# A nanobody against an ACT domain-containing protein from Bacteroidales

Target sequence: MDKDILFPRSTDASSLMVACRPQDYSASVIARAVEDCGAHVINLNVLASHTSHGDVQVALRIDRRNPVPAARSLRRFGYEVVEIDAPEADDPYAEQARSRANELLRYLEI

Starting nanobody, numbered sequentially along the chain: EVQLVESGGGVVQPGGSLRLSCVASRIFEGDIRMAWYRQTPGNQRDWLATINPFDPSPYADSVKGRFTVSRDNAKNTVYLQMNSLRPEDTALYYCRDLQKDYWGQGTLVTVSS

The two are predicted to dock like this:
């Protein structure tokens, strides 16, 4: 199966990386958390590798350019969002939005 | 199929405490993930806290330090302990089963001076 078919790049989407204990992983709950904020899951992939602490890593791609509302919802559902990545574009504000989203994510870690 | 029944609401003075209960019709196993919400007239339901299968429970900033969630698996019940209640805590309180996506009917809390 071609990676580009399974994981197409799109300017109308964004990505998140979720970490959780293996016993806390649930595809249905993770998808519900994303969709509770009005977004939709495009891809949900459980990575083969775990973190050094043994956590499961889940790569998400969602149908929103701004991943912050979904990140907040995932945290409300009890999941850790360890990384977000907004689409890259020639729009001069795209880098500001991505940098600001990552800064907000670190602020919400409290 | 799944029923959630909240109870423990009532009228309390500012600074008072209440403990809400949410009894589920399904057996709590290793998949329990529940949340408490509240709603004032004309507004959306606001998330308050989540009971995770493991540690720790997240809280909304507005209730952190005043509200505590807990569970009793033997009784298929989750609790919301509300301390230092304020008039703005007046709302209809709901529990939600995040695994099966069901809501209870709610229990009314009125904080009145």
């Amino acid at each position: 199966m071609d990676k580009d078919i399974l994981f197409p790049r799109s300017t109308d989407a964004s990505s998140l990386m979720v970490a959780c204990r293996p016993q806390d992983y649930s595809a249905s709950v993770i998808a519900r958390a994303v969709e509770d904020c009005g977004a939709h899951v495009i891809n949900l992939n459980v990575l083969a590798s775990h973190t050094s602490h043994g956590d499961v890593q889940v790569a998400l791609r969602i149908d929103r350019r701004n991943p912050v509302p979904a990140a907040r919802s995932l945290r409300r559902f009890g999941y850790e969002v360890v990384e977000i990545d907004a689409p890259e574009a020639d729009d001069p504000y795209a880098e500001q939005a991505r940098s600001r989203a990552n800064e907000l994510l670190r602020y919400l870690e409290i | 199929e799944v029923q959630l029944v909240e109870s423990g609401g009532g009228v309390v003075q500012p600074g008072g405490s209440l403990r809400l209960s949410c009894v589920a019709s399904r057996i709590f196993e290793g998949d329990i993930r529940m949340a408490w919400y509240r709603q004032t007239p004309g507004n959306q339901r606001d998330w308050l806290a989540t009971i995770n299968p493991f540690d720790p429970s997240p809280y909304a900033d507005s209730v952190k330090g005043r509200f505590t969630v807990s569970r009793d698996n033997a009784k298929n019940t989750v609790y919301l302990q509300m301390n230092s209640l304020r008039p703005e805590d007046t709302a209809l309180y709901y529990c939600r089963d995040l695994q099966k996506d069901y809501w209870g009917q709610g229990t009314l809390v009125t904080v009145s001076s």

All structures and binding effects described here are computed predictions that have not been measured.

## CDR3 and the target's helices

The starting nanobody is the first reference, and R96Y/L98Y comes out behind it in the prediction. In the reference, binder Arg96 forms a salt bridge with target Asp36, and binder Leu98 rests against target Phe77. Tyrosine cannot supply that charge and is bulkier than leucine. Either difference could explain why the variant cannot be placed reliably.

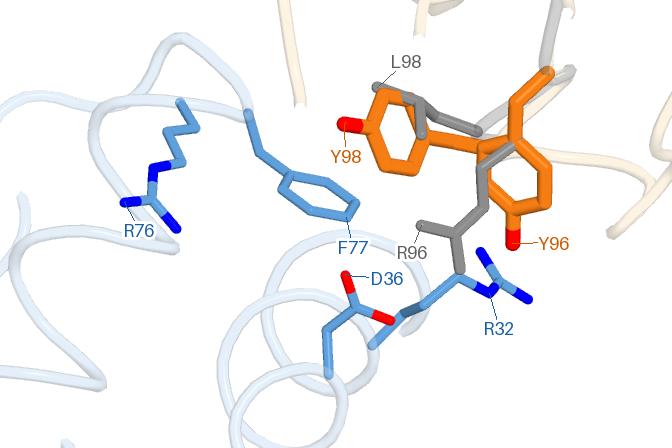
R96Y/L98Y is overlaid on the reference pose near target Arg32, Asp36, Arg76 and Phe77, with old side chains gray, new ones orange and target residues blue. Only one of the repeated predictions is pictured each time, with dashes for its possible hydrogen bonds; the text counts only contacts that most of the models share.

P58I/L98W is expected to reduce affinity, and its binding mode is uncertain. Binder Pro58 only grazes target Arg75 and Arg76 in the reference. Tryptophan may be too large for Leu98's place beside target Phe77, although replacing the proline could also disturb CDR2.

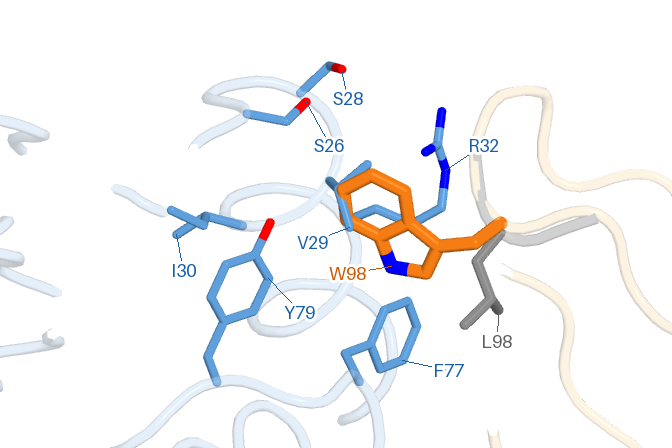
L98W is superimposed on the reference pose near target Val29, Arg32 and Phe77.

N52D/Q99F underperforms in silico. Binder Asn52 lies at the edge of target Phe77 and Gly78, and binder Gln99 brushes target Ser26 and Val29. The variant adds a charge and an aromatic ring at these positions and has no dependable pose, which such light contacts do not readily explain.

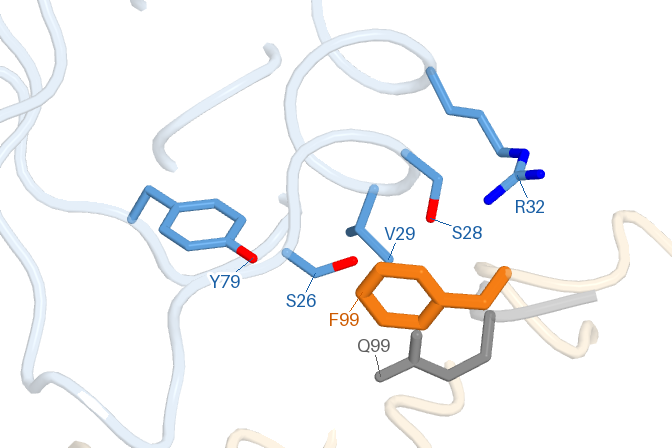
Q99F is shown on the reference pose beside target Ser26, Ser28 and Val29.

## The binder's loops around target Asp24 and Gly78

T50G/F54N/Q99M is predicted to improve binding and becomes the reference. Binder position 50 gives up its hydrogen bond to the backbone of target Arg76. Binder Phe54 lay against target Arg21, Gln23 and Asp24, whereas Asn54 hydrogen-bonds to the backbone of target Gly78. Binder Met99 makes only glancing contact with target Val29 and Arg32.

Elsewhere, binder Asn52 settles against Gly78, and binder Asp31 gains a salt bridge to Arg21 while approaching the like-charged Asp24. A smaller, polar residue at 54 may suit the exposed backbone, but none of the changes can be credited alone.

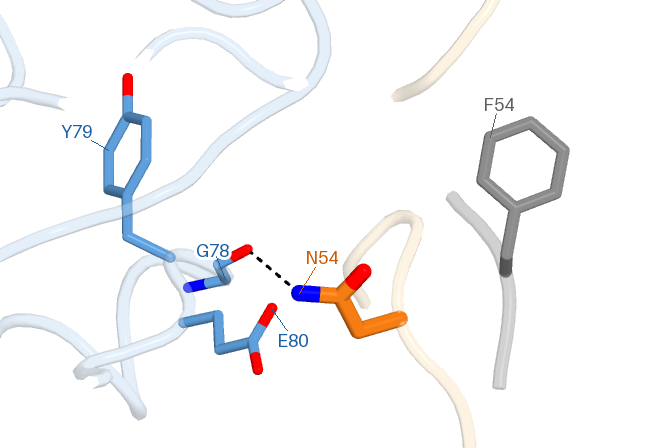
F54N appears beside target Gly78, Tyr79 and Glu80, with the old binder laid onto the new pose.

P56S/M99R is disfavored by the calculation. Neither proline nor serine at binder position 56 engages the target consistently. Binder Arg99 leans on target Val29, and binder Arg33 gains a hydrogen bond to the backbone of target Asp24, but the salt bridge from binder Asp31 to target Arg21 disappears. That loss, or a more flexible CDR2, may outweigh the gains.

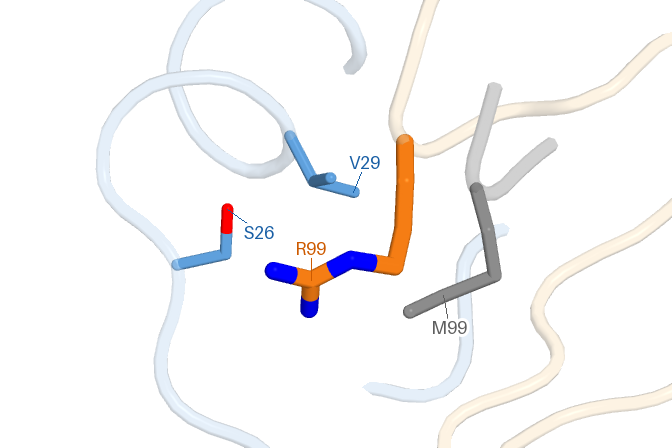
M99R is shown with target Ser26 and Val29.

P53A/L98F/D101Y comes out far behind in the prediction, without a reliable pose. Binder Pro53 only skims target Arg21 and Asp24, so the other positions have more to lose. Binder Leu98 contacts target Phe77 and makes a backbone hydrogen bond to target Arg32, while binder Asp101 lies along Arg32 and pairs with its charge. Aromatic replacements remove that salt bridge and may crowd the site.

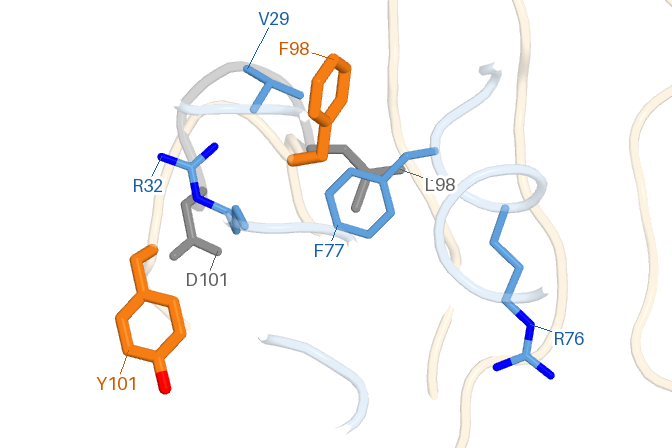
L98F/D101Y is overlaid on the reference pose near target Val29, Arg32, Arg76 and Phe77.

N52Q/M99E is expected to reduce affinity sharply, and the model cannot settle on a complex. Glutamine lengthens the binder side chain that sits against target Gly78. Glutamate puts a charge where binder Met99 brushed nonpolar target Val29, and evidently does not rescue the design by pairing with nearby target Arg32.

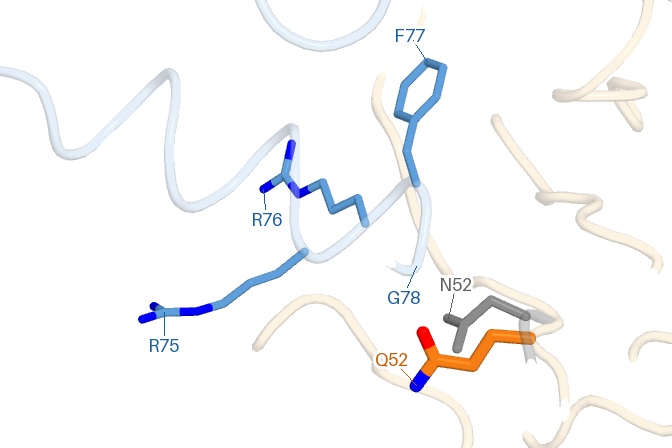
N52Q is placed on the reference pose beside target Arg75, Arg76, Phe77 and Gly78.

R33M/P58T is predicted to impair binding severely, leaving the pose unresolved. Binder Pro58 has no persistent contact in this reference. Binder Arg33, however, lies against target Asp24 and Tyr79, forms a salt bridge with Asp24, and hydrogen-bonds to the backbone of Phe77 and Gly78. Methionine has neither the charge nor the hydrogen-bond donors, making it the likelier cause.

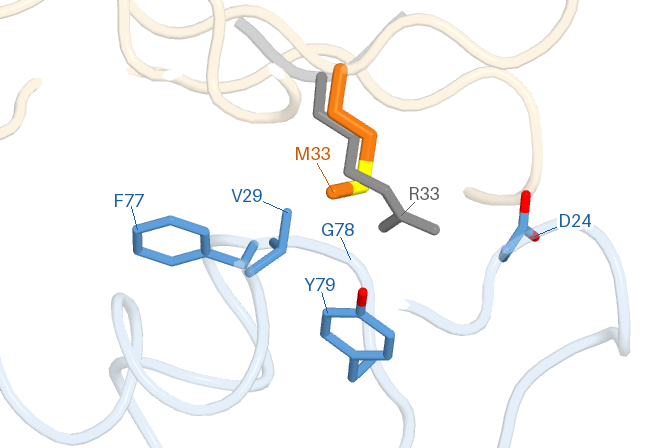
R33M is shown among target Asp24, Val29, Phe77, Gly78 and Tyr79.

N54L/L98I underperforms by a wide margin in silico and gives no trustworthy placement. A leucine side chain cannot reproduce binder Asn54's hydrogen bond to target Gly78. Isoleucine keeps binder position 98 hydrophobic, but branches closer to the backbone, which may alter the fit against target Phe77 and Arg32.

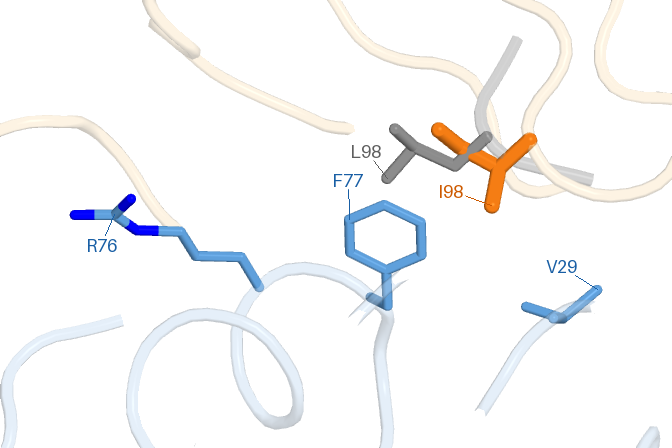
L98I is shown near target Val29, Arg76 and Phe77.

The calculation strongly disfavors N52K/N54F/D101N, whose position on the target is uncertain. Lysine brings a long, charged chain to the contact with target Gly78, and phenylalanine cannot make the side-chain hydrogen bond to that residue. Binder Asn101 also lacks the charge that paired with target Arg32. Any of these could contribute.

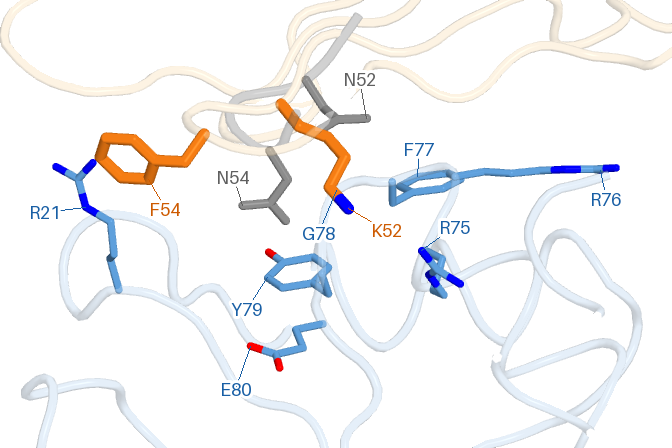
N52K/N54F is shown with target Arg21 and the stretch from Arg75 to Glu80.

D31L/D55G comes out behind in the prediction. Binder Leu31 has no lasting target contact, so the salt bridge to target Arg21 goes, along with the unfavorable proximity to target Asp24. Binder position 55 stays clear of the target before and after. The lost bridge may matter in this pose, or glycine may loosen CDR2.

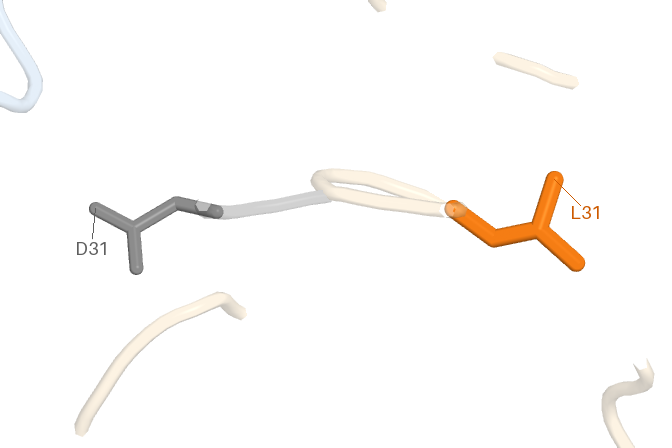
D31L is shown with the old binder laid onto the new pose and no target residue close enough to draw.

R33M/L98Q/D101E is expected to reduce affinity greatly, and no convincing complex emerges. The binder loses Arg33's polar contacts with target Asp24, Phe77 and Gly78, and offers a polar glutamine to the ring of Phe77. Binder Glu101 keeps the charge that suits target Arg32, but the effect of its extra length cannot be judged in this combination.

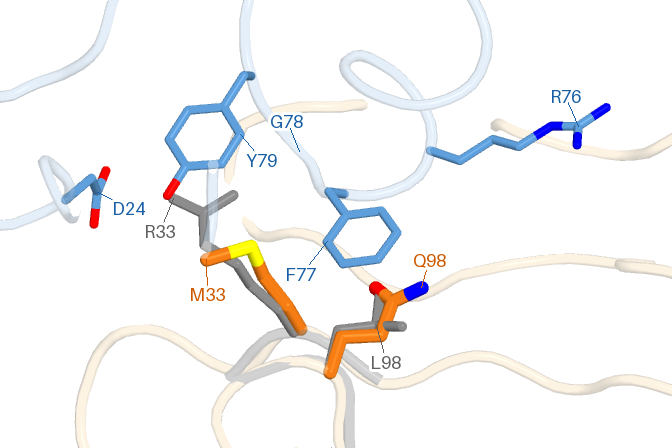
R33M/L98Q is overlaid on the reference pose near target Asp24, Arg76, Phe77, Gly78 and Tyr79.

## CDR2 and the target's backbone

N52G/N54S is predicted to impair binding. Glycine removes binder Asn52's contact with target Gly78. Binder Ser54 only grazes target Asp24 and Gly78, without the hydrogen bond that asparagine made. Binder Arg96 also ends up near the like-charged target Arg32. Shortening both side chains seems to leave CDR2 poorly supported.

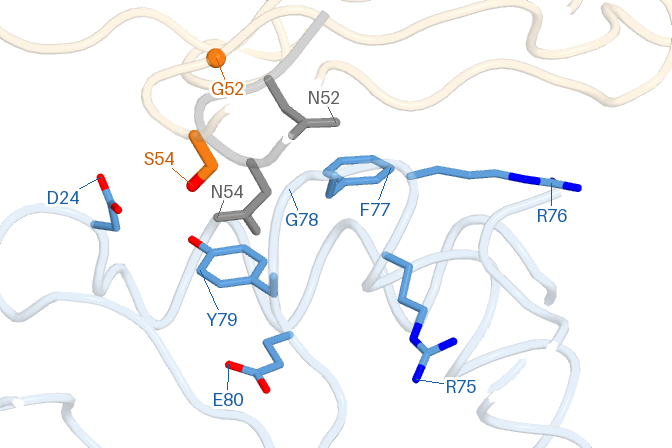
N52G/N54S is shown with target Asp24 and the stretch from Arg75 to Glu80.

N52L/N54S outperforms the reference in silico and replaces it. Binder Leu52 covers target Phe77 as well as Gly78, although Ser54 has no stable contact and binder Arg33 no longer rests on target Tyr79. This design differs from the previous one only at position 52, so the prediction clearly prefers leucine to glycine there. Leucine probably buries nonpolar surface around Phe77 that glycine leaves uncovered.

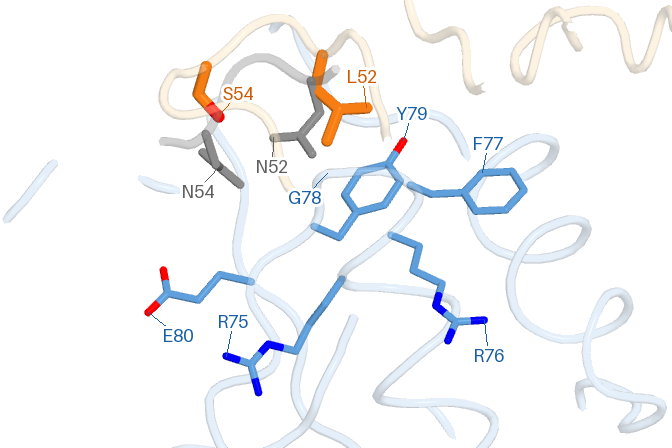
N52L/N54S is shown beside target Arg75 to Glu80, including Phe77 and Gly78.

E29Y/P58T is expected to enhance affinity and is carried forward as the reference. Binder position 29 makes no sustained target contact with either side chain. Binder Pro58, which by now rests on target Ile110, gives way to a threonine that hydrogen-bonds to the backbone of target Arg76.

The pose also shifts. Binder Arg33 trades its salt bridge with target Asp24 for hydrogen bonds to the backbone of Gln23 and Asp24, and binder Leu52 reaches Asp24. Binder Asp31 leaves both its partner, target Arg21, and the repulsive Asp24. Thr58 offers the more direct explanation, but an indirect effect of Tyr29 cannot be excluded.

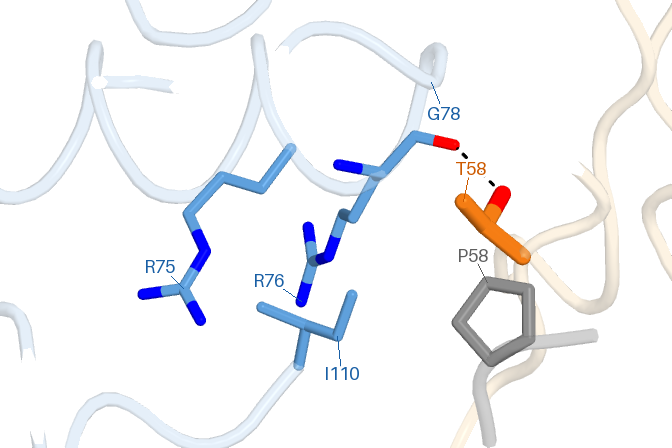
P58T is shown with target Arg75, Arg76, Gly78 and Ile110.

R33M/P53T is heavily disfavored by the calculation and cannot be positioned with confidence. Methionine cannot make binder Arg33's hydrogen bonds to target Gln23 and Asp24, and threonine replaces the rigid binder Pro53 that now fits against the same residues. Every design containing R33M fares very poorly in the prediction, which points to the arginine, though it is never changed alone.

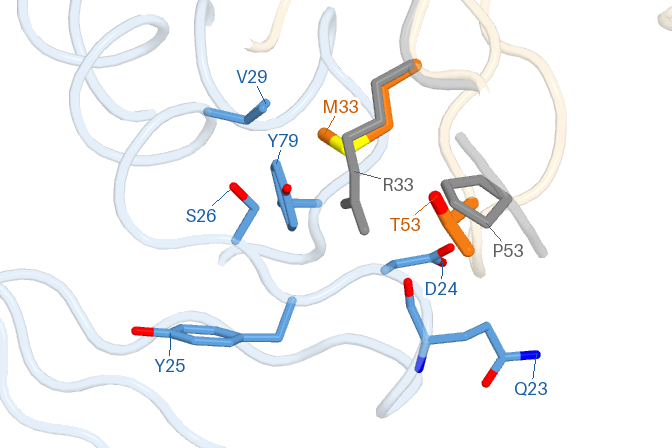
R33M/P53T is superimposed on the reference pose near target Gln23, Asp24, Tyr25 and Tyr79.

S54T/D101N comes out far behind in the prediction. In the shifted reference, binder Ser54 contacts target Arg21 and Gln23 and hydrogen-bonds to Asp24 through both backbone and side chain. Thr54 preserves all of this. Binder Asn101 still lies against target Arg32 but forms no salt bridge, so the missing charge is the most plausible cause.

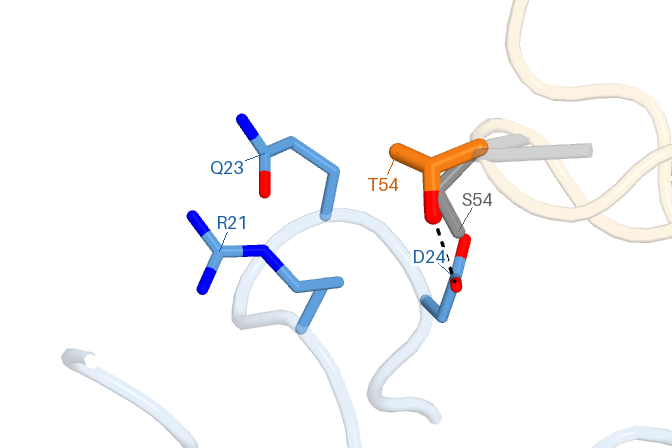
S54T is shown with target Arg21, Gln23 and Asp24.

## The complete interface

The best design carries E29Y/T50G/N52L/F54S/P58T/Q99M. It comes out far ahead of the starting nanobody in the prediction, with a confidently modelled interface.

Final sequence: EVQLVESGGGVVQPGGSLRLSCVASRIFYGDIRMAWYRQTPGNQRDWLAGILPSDPSTYADSVKGRFTVSRDNAKNTVYLQMNSLRPEDTALYYCRDLMKDYWGQGTLVTVSS

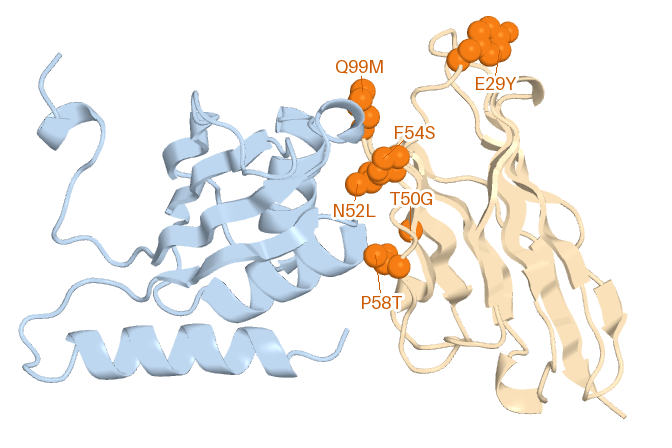
The final complex shows the target in pale blue, the binder in pale orange and side chains that differ from the start as orange spheres.

Along the target's helices, the predictions favor complementary charges flanking an aliphatic residue: binder Asp101 for target Arg32, binder Arg96 for target Asp36, and binder Leu98 against target Val29 and Phe77. Binder Met99 adds contact with Val29, and framework Trp47 lies against target Arg76 and Ile110.

Around the target's loops, they favor hydrophobic Leu52 over target Phe77, Gly78 and Tyr79, supported by hydrogen-bonding side chains. Binder Arg33 engages the backbone of target Gln23 and Asp24, beside binder Pro53. A small hydroxyl side chain at binder position 54 suits Asp24, and binder Thr58 reaches the backbone of Arg76.

The predictions argue against removing the charge of binder Arg33, Arg96 or Asp101, replacing Leu98 with aromatic, β-branched or polar residues, and putting glycine or a charged or longer polar residue at position 52. Most of these cautions rest on combined changes, so they identify likely sensitive positions without establishing the cost of each substitution.